# Designing a minibinder against a nucleotidyltransferase domain

## The starting design and how it sits

The target is a nucleotidyltransferase domain-containing protein from the archaeon Candidatus Nanohaloarchaeota archaeon SVXNc. Enzymes of this family transfer nucleotides onto other molecules.

Target sequence: MYIASDEEIQEFADKATELLDGRVQKIILYGSYARNEHTPGSDIDLLILVDEKNGYDRERVSELAGKWFEERNLLFSPTVLEVQDFNEKLKAGYSFHENVDDEGIEI

The binder is a minibinder of 80 residues.

Starting design: MIIDEIRRRLRRLKRRFLNRVPKAEDSLEGVIYYRKKLLKEFRKILNELQARGFDPSVLIRLMYKVFEKVINKFYDKLDS

A model of the two together, with the target as the first chain:
């Protein structure tokens, strides 16, 4: 089982940004990697915040994650959300969004 | 042989996860939960292939096809 370096995580984030045609406002690492509680085989949880979602964004990012799984044995778990939707739910007190805001690391 | 075995396992896995869609929490958290569970199952299959000396890349496309089919159903429920 493999643990991703900061450089490998940033490389994925850069490729995802390129893939989404400049609509990415920020990418947030969260979950066990952000808490420094990850172990070999832990998912790498990323939240990709975009201005406006495209109907194929989820599939494109999932395909990228699949290539990294195949080639590098790294389990990226990316989620694409609109920035406005994230901010609205954070203000409304949804626990997922509060947890990401509390522990997340912008990359 | 090994390919046929894995195809059958993936078919069973797909059916199992699709059967959960009506029961899943209708939220982003619910979709992420099942996505992570499915990735864990794929990890188990890949580890078994590697342990048996097989190149797991031959099945990645099939696993990805199953992944997209299943996860799209969970997202469709969220959007409905």
């Amino acid at each position: 089982m493999y643990i991703a370096s900061d450089e490998e995580i940033q490389e994925f984030a850069d490729k995802a940004t390129e893939l989404l045609d400049g609509r990415v406002q920020k990418i947030i690492l969260y979950g066990s990697y952000a808490r420094n509680e990850h172990t070999p085989g832990s998912d790498i949880d990323l939240l990709i915040l975009v201005d406006e979602k495209n109907g194929y964004d989820r599939e494109r990012v999932s395909e990228l994650a699949g290539k990294w799984f195949e080639e590098r044995n790294l389990l990226f778990s990316p989620t694409v959300l609109e920035v406005q939707d994230f901010n609205e739910k954070l203000k409304a007190g949804y626990s997922f969004h509060e947890n990401v805001d509390d522990e997340g690391i912008e990359i | 042989m090994i390919i046929d075995e894995i195809r059958r396992r993936l078919r069973r896995l797909k059916r199992r996860f699709l059967n959960r869609v009506p029961k899943a929490e209708d939220s982003l958290e619910g979709v992420i939960y099942y996505r992570k569970k499915l990735l864990k199952e794929f990890r188990k299959i890949l580890n078994e292939l590697q342990a048996r000396g097989f190149d797991p890349s031959v099945l990645i496309r099939l696993m990805y096809k199953v992944f997209e089919k299943v996860i799209n159903k969970f997202y469709d429920k969220l959007d409905s």

Structures and outcomes here are all computed, not measured: when this document says binding changes, it is reporting a model's prediction.

Two of the binder's helices face the target. On helix 2, L28, E29 and I32 sit near the target's F96, R35 reaches S77, P78 and T79, and K36 faces the acids D43 and D45. Further along, L39 meets L75, F42 and L46 meet F69, and R43 meets M1 and N73. On helix 3, I60 lies by the target's E70, Y64 by S62 and E63, and N72 and Y75 by R58.

Each variant is compared with the parent, the best design so far. A variant predicted to bind better becomes the new parent; otherwise the parent stays.

## Acids, a helix and the F96 corner

K36 on the binder forms salt bridges with the target's D43 and D45. Does K36N strengthen how the binder holds onto the target? No, binding is predicted to get weaker. The model does not settle on a reliable position for the variant, so N36 has no contacts to read. The likely reason is charge: asparagine is neutral and cannot pair with two acids as lysine does.

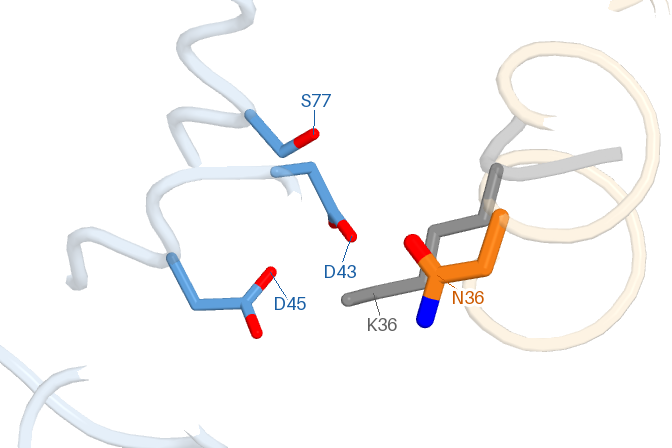
K36N, with the old side chain in gray, the new one in orange and the target's D43, D45 and S77 in blue. Here and below, any dashes link polar atoms that lie close in one sampled model; a bond that most other predictions lack is treated as absent in the text.

Y64 on helix 3 hydrogen-bonds to the backbone of the target's E59 and E63 and rests against S62 and E63. Does Y64H help or hurt? Neither, by the model's estimate. H64 sits against G66 instead, and the binder's F42 loses its contact with F69. Perhaps one modest set of contacts simply replaces another.

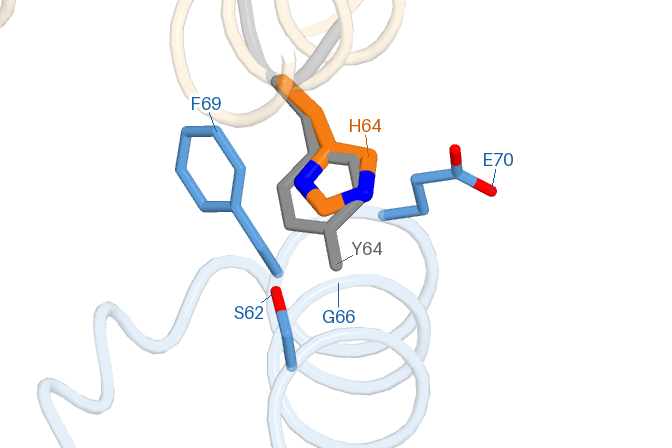
Y64H, with the old binder laid onto the new pose, near the target's S62, G66, F69 and E70.

L28, near the start of helix 2, touches the target's L81 and F96. Can you tell me whether L28F improves or worsens binding to the target? It worsens it, the model predicts. No dependable placement emerges for F28. Both side chains are greasy, so size is the likelier problem: the larger ring may not fit where leucine does.

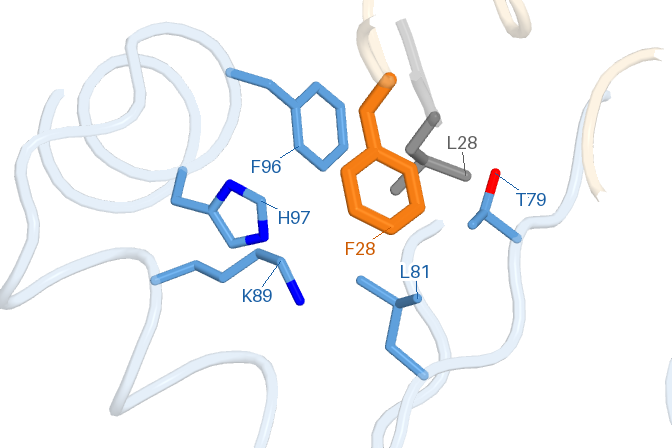
L28F near the target's T79, L81, K89, F96 and H97.

## Around E70, F69 and F96

I60 on helix 3 lies against the target's E70. Does I60A strengthen how the binder holds onto the target? Yes, predicted binding is stronger. A60 still touches E70, while elsewhere M63 now meets F69 and Q50 hydrogen-bonds to the backbone of M1. Some contacts go, including F42 with F69. A smaller side chain may leave room for its neighbors to settle. I60A is carried forward in the new parent.

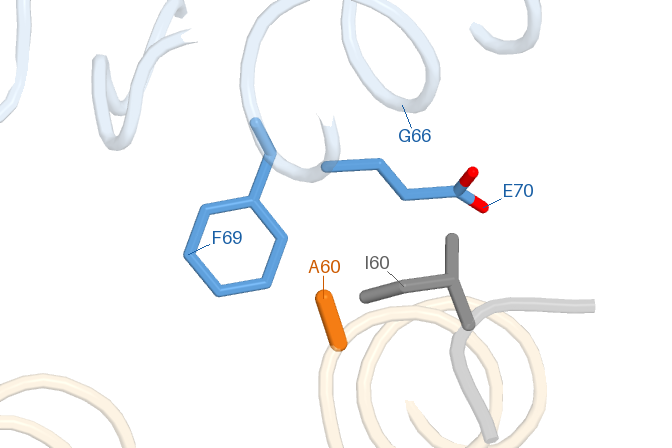
I60A near the target's G66, F69 and E70.

In this parent, L46 on helix 2 rests against the target's M1 and F69. Does L46Y help or hurt? Neither; predicted binding hardly moves. Y46 keeps F69 and swaps M1 for N73, and Q50 loses its bond to the backbone of M1. The bulkier ring seems to trade contacts rather than add to them.

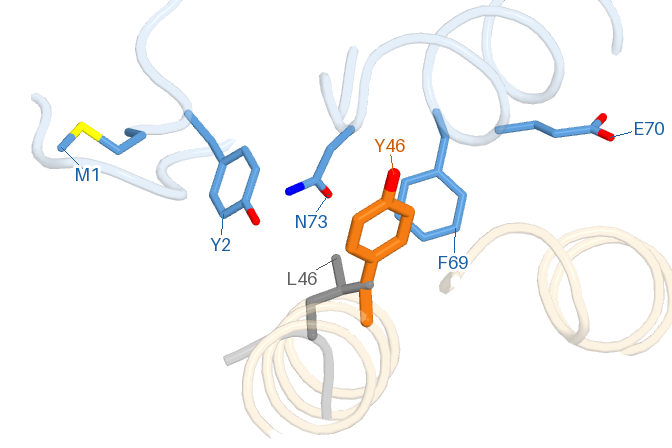
L46Y near the target's M1, Y2, F69, E70 and N73.

I32 on helix 2 lies against the target's F96. Can you tell me whether I32S improves or worsens binding to the target? It worsens it, and by a large margin in the prediction. The model finds no trustworthy position for the variant. Serine is small and polar, so it probably makes a poor partner for an aromatic ring.

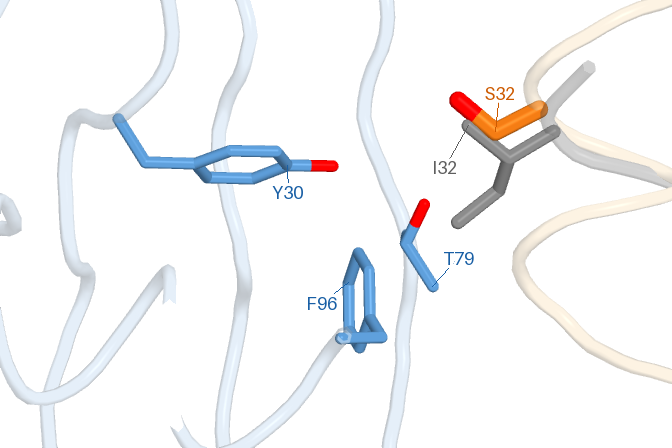
I32S near the target's Y30, T79 and F96.

## The middle of helix 2 and the L28 end

L46 is again the site, still touching the target's M1 and F69. Does L46A strengthen how the binder holds onto the target? No, binding is expected to stay roughly where it was. A46 keeps no lasting contact with the target, and the hydrogen bond from N72 to R58 disappears as well. That little changes suggests leucine's bulk contributes little here.

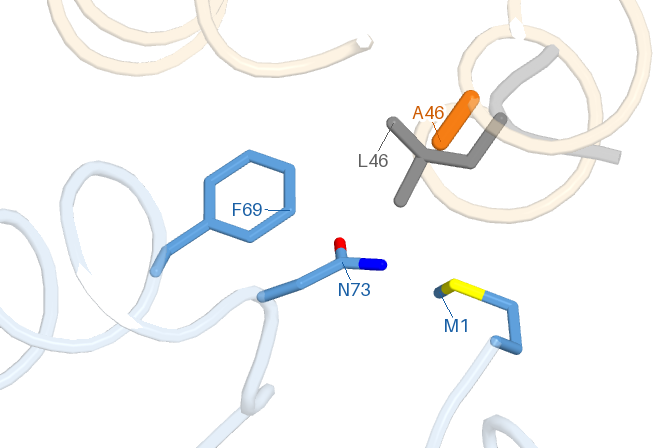
L46A near the target's M1, F69 and N73.

K36 still bridges to the target's D43 and D45. Does K36E help or hurt? It hurts, according to the prediction. E36 holds no steady contact with the target. Two gains elsewhere, L39 against L75 and a salt bridge from the binder's D79 to R58, do not make up for it. A negative charge facing two acids is probably repelled.

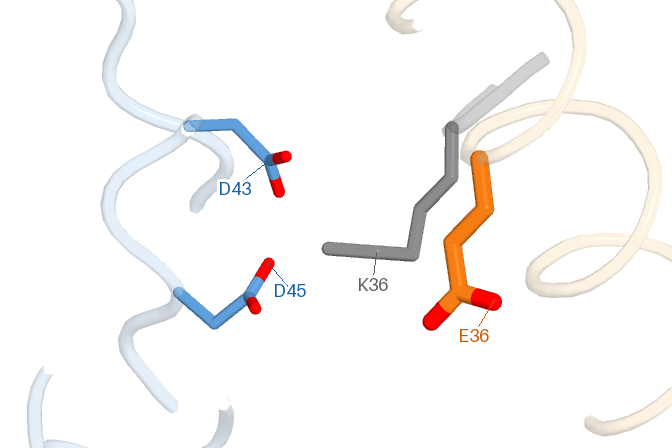
K36E near the target's D43 and D45.

Two mutations now arrive together. L28 touches the target's T79 and L81, and Y75 on helix 3 lies against R58. Can you tell me whether L28G + Y75H improves or worsens binding to the target? It is predicted to worsen it greatly. Neither new residue gets a pose worth reading. Glycine has no side chain to cover the greasy L81, which may matter, but the pair cannot be separated.

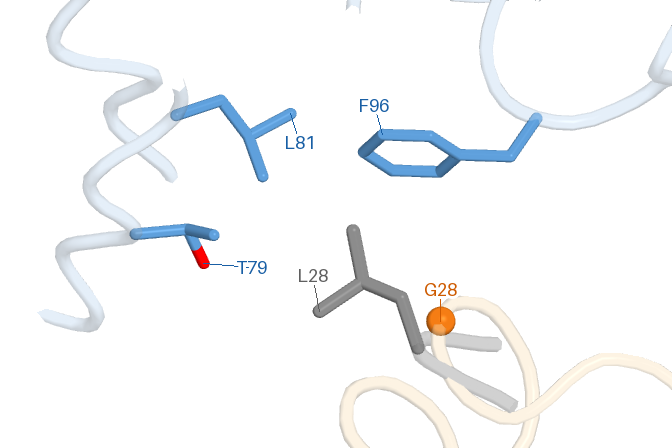
L28G, with the variant laid onto the earlier design's pose, near the target's T79, L81 and F96.

## The strand face and the target's helix

Another pair: I32 lies against the target's F96, and L39 against D43. Does I32L + L39F strengthen how the binder holds onto the target? Yes, the model predicts stronger binding. L32 stays on F96, while F39 touches D43, L75 and S77. Y64 also gains F69 and loses S62. The broader reach of phenylalanine may help, though the two mutations are not tested apart. Both enter the new parent.

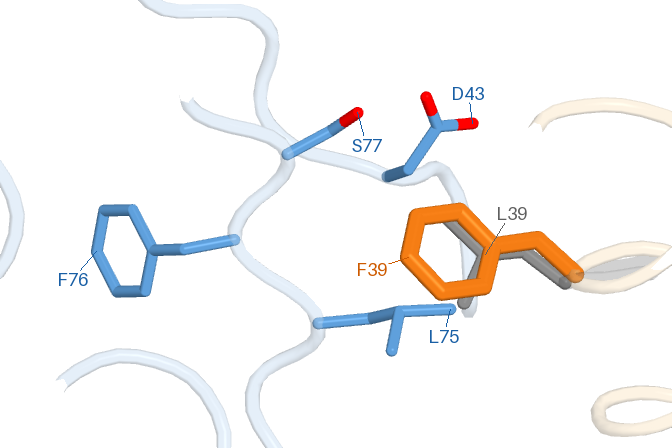
L39F near the target's D43, L75, F76 and S77.

Y64 now rests against the target's A65, G66 and F69. Does Y64W help or hurt? It helps, with a large predicted gain. W64 keeps all three contacts and adds a hydrogen bond to the backbone of S62. Tryptophan's larger aromatic surface, along with that bond, is the likely reason. Y64W joins the parent.

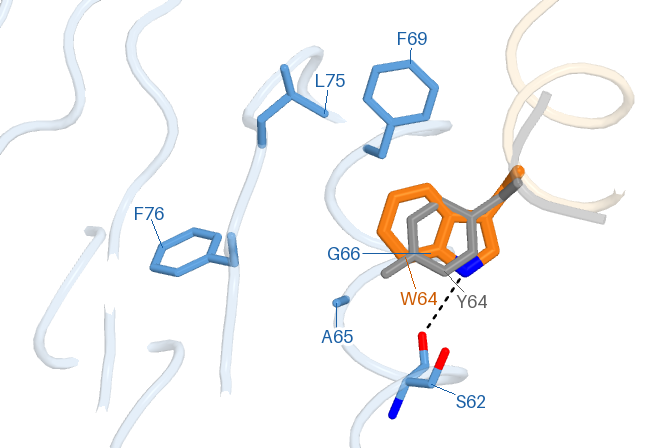
Y64W near the target's S62, A65, G66, F69, L75 and F76.

R61 on helix 3 touches the target's E70 and forms a salt bridge with it. Can you tell me whether R61Q improves or worsens binding to the target? Neither; it looks neutral in the prediction. Q61 stays against E70 but, being uncharged, gives up the salt bridge. This charge pair seems to add little on its own.

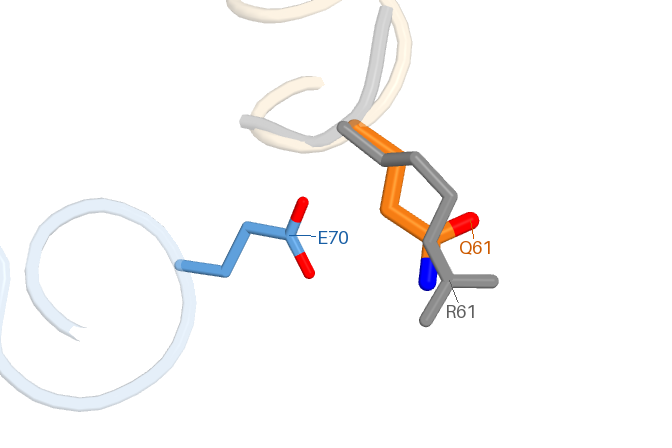
R61Q near the target's E70.

R43 on helix 2 touches the target's M1 and G41 and bridges to D43, while W64 holds A65, G66, F69 and the backbone of S62. Does R43H + W64E strengthen how the binder holds onto the target? No, binding is predicted to become far weaker. H43 keeps G41 and bonds to the backbone of P40, but loses D43. E64 still touches G66 and F69, yet sits close to E70, another negative charge. Lost aromatic surface and repulsion could both contribute, but the split between the two mutations is unknown.

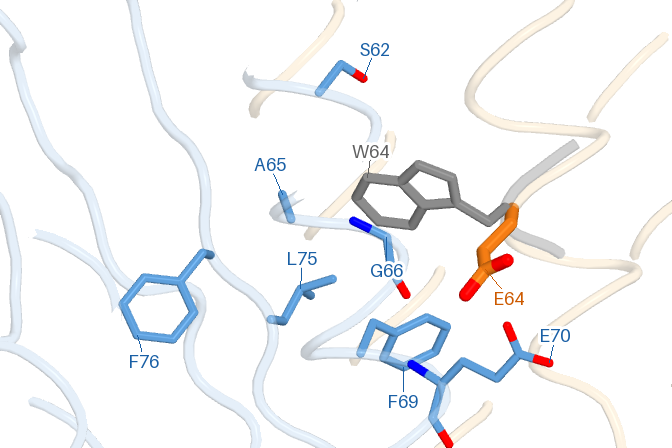
W64E near the target's S62, A65, G66, F69, E70, L75 and F76.

## Helix 2 from end to end, and the chain's tail

G30 lies in helix 2 and S80 ends the chain; neither touches the target. Does G30A + S80A help or hurt? It hurts badly, in the model's view. The new alanines touch nothing on the target either. One hydrogen bond elsewhere, from the binder's E68 to S62, is lost, but the contacts do not really explain so large a drop.

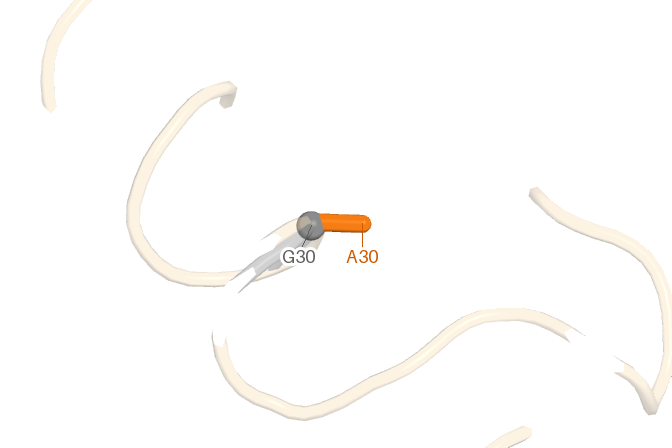
G30A, with no target residue close enough to be drawn.

R35 on helix 2 hydrogen-bonds to the target's S77 and T79 and to the backbone of P78, and also rests against S77. Can you tell me whether R35M improves or worsens binding to the target? The prediction says it worsens it severely. M35 has no reliable pose. Methionine is uncharged and cannot replace arginine's hydrogen bonds, which is probably what costs so much.

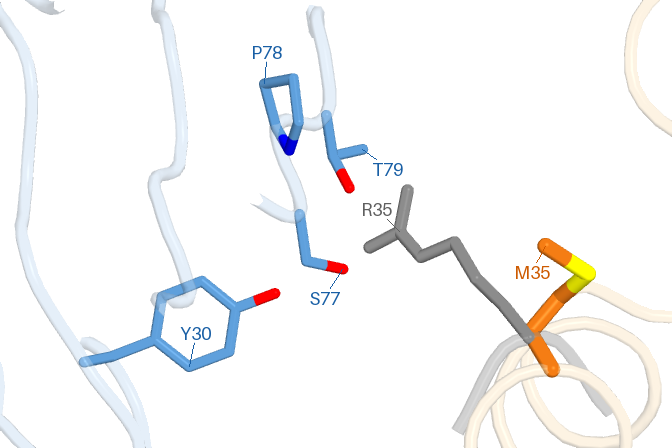
R35M, with the variant laid onto the earlier design's pose, near the target's Y30, S77, P78 and T79.

S27 sits in the loop before helix 2 and makes no lasting contact with the target. Does S27T strengthen how the binder holds onto the target? No, predicted binding stays about level. T27 makes no contact either. L28 picks up F96 while N72 loses R58, so the shifts are small. The two residues are also alike, both small and polar.

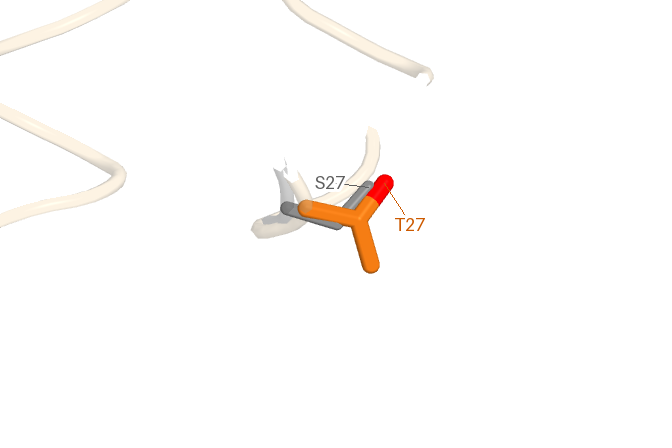
S27T, with no target residue close enough to be drawn.

R35 returns, with the same hydrogen bonds to the target's S77, T79 and P78. Does R35L help or hurt? It hurts, and the predicted loss is again large. L35 gets no confident placement. Leucine, like methionine, is greasy and has no hydrogen bonds to offer these partners.

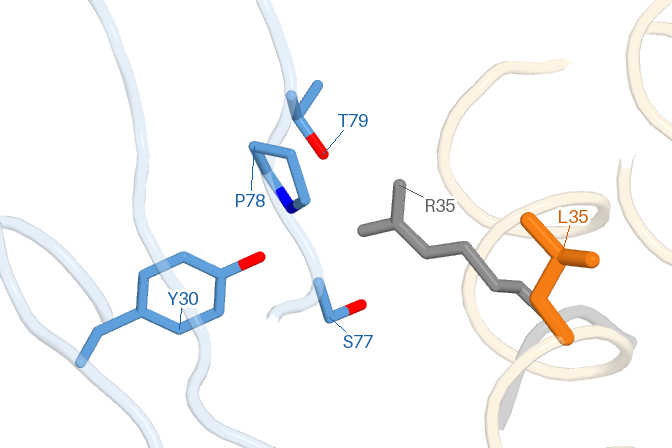
R35L, with the variant laid onto the earlier design's pose, near the target's Y30, S77, P78 and T79.

Q50, late in helix 2, hydrogen-bonds to the backbone of the target's M1. Can you tell me whether Q50E improves or worsens binding to the target? Neither, as far as the model can tell. E50 keeps that bond and also touches M1's side. Glutamate is close to glutamine in size and can still hydrogen-bond, which may be why little changes.

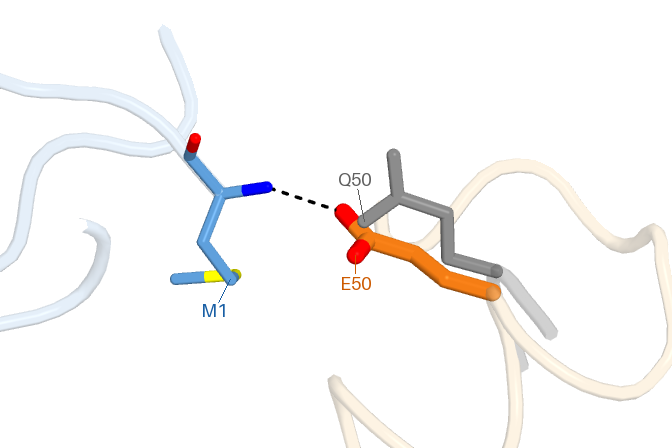
Q50E near the target's M1.

L46 still rests against the target's M1 and F69. Does L46W strengthen how the binder holds onto the target? No, binding is predicted to remain about the same. W46 keeps both contacts and adds N73, but Q50 loses its bond to M1. As with tyrosine, extra aromatic surface brings no clear gain here.

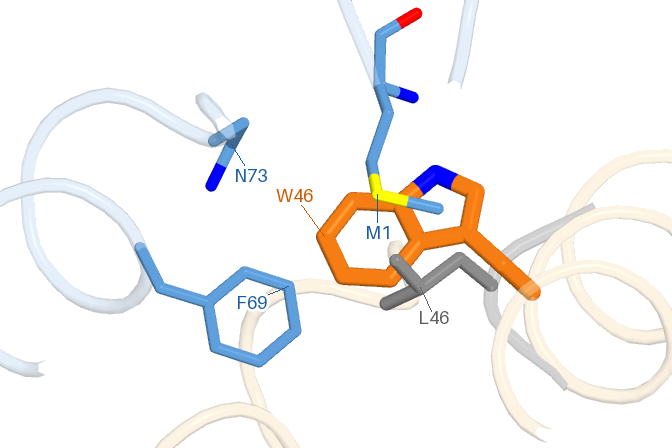
L46W near the target's M1, F69 and N73.

## The complete interface

The best design overall is the parent set by Y64W. It carries I32L, L39F, I60A and Y64W, and is predicted to bind far better than the starting design.

Final design: MIIDEIRRRLRRLKRRFLNRVPKAEDSLEGVLYYRKKLFKEFRKILNELQARGFDPSVLARLMWKVFEKVINKFYDKLDS

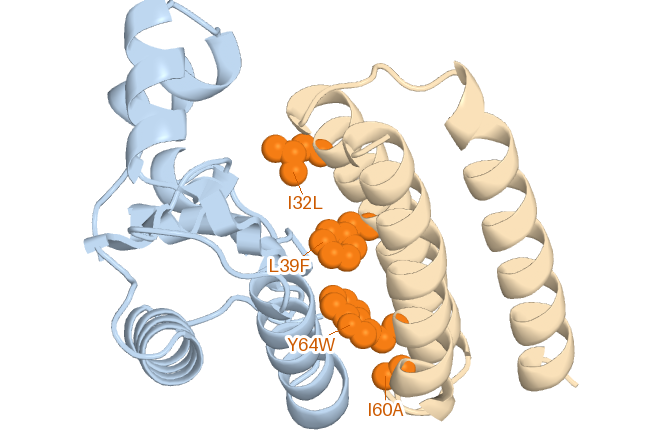
The whole final complex, with the target in pale blue, the binder in pale orange and the side chains that differ from the start as orange spheres.

## What this target wants from a binder

The predictions favor a binder that matches two kinds of surface: a polar, acidic strand region and a greasier patch around the target's F69 and F96.

On helix 2, position 35 wants arginine for the target's S77, P78 and T79; both greasy replacements are predicted to cost a great deal. Position 36 wants a positive charge facing D43 and D45, since neutral and negative side chains both do worse. Position 32 wants a greasy residue against F96, and serine there is strongly disfavored. Leucine suits position 28, where phenylalanine does worse. Phenylalanine at 39 looks promising, but it is only seen together with I32L.

On helix 3, position 64 wants a large aromatic. Tryptophan is clearly favored over tyrosine, while histidine only matches tyrosine in the starting design. Position 60 favors a small side chain beside E70.

Positions 27, 46, 50 and 61 tolerate the changes tried, so they are less promising places to look for gains.

What to avoid: removing the positive charge at 36, giving up arginine at 35, or putting a polar residue at 32. A negative charge at 64, near E70, also looks risky, though it is only tried alongside R43H. Take care with G30 and S80 too: changing both is predicted to be very costly, even though neither touches the target.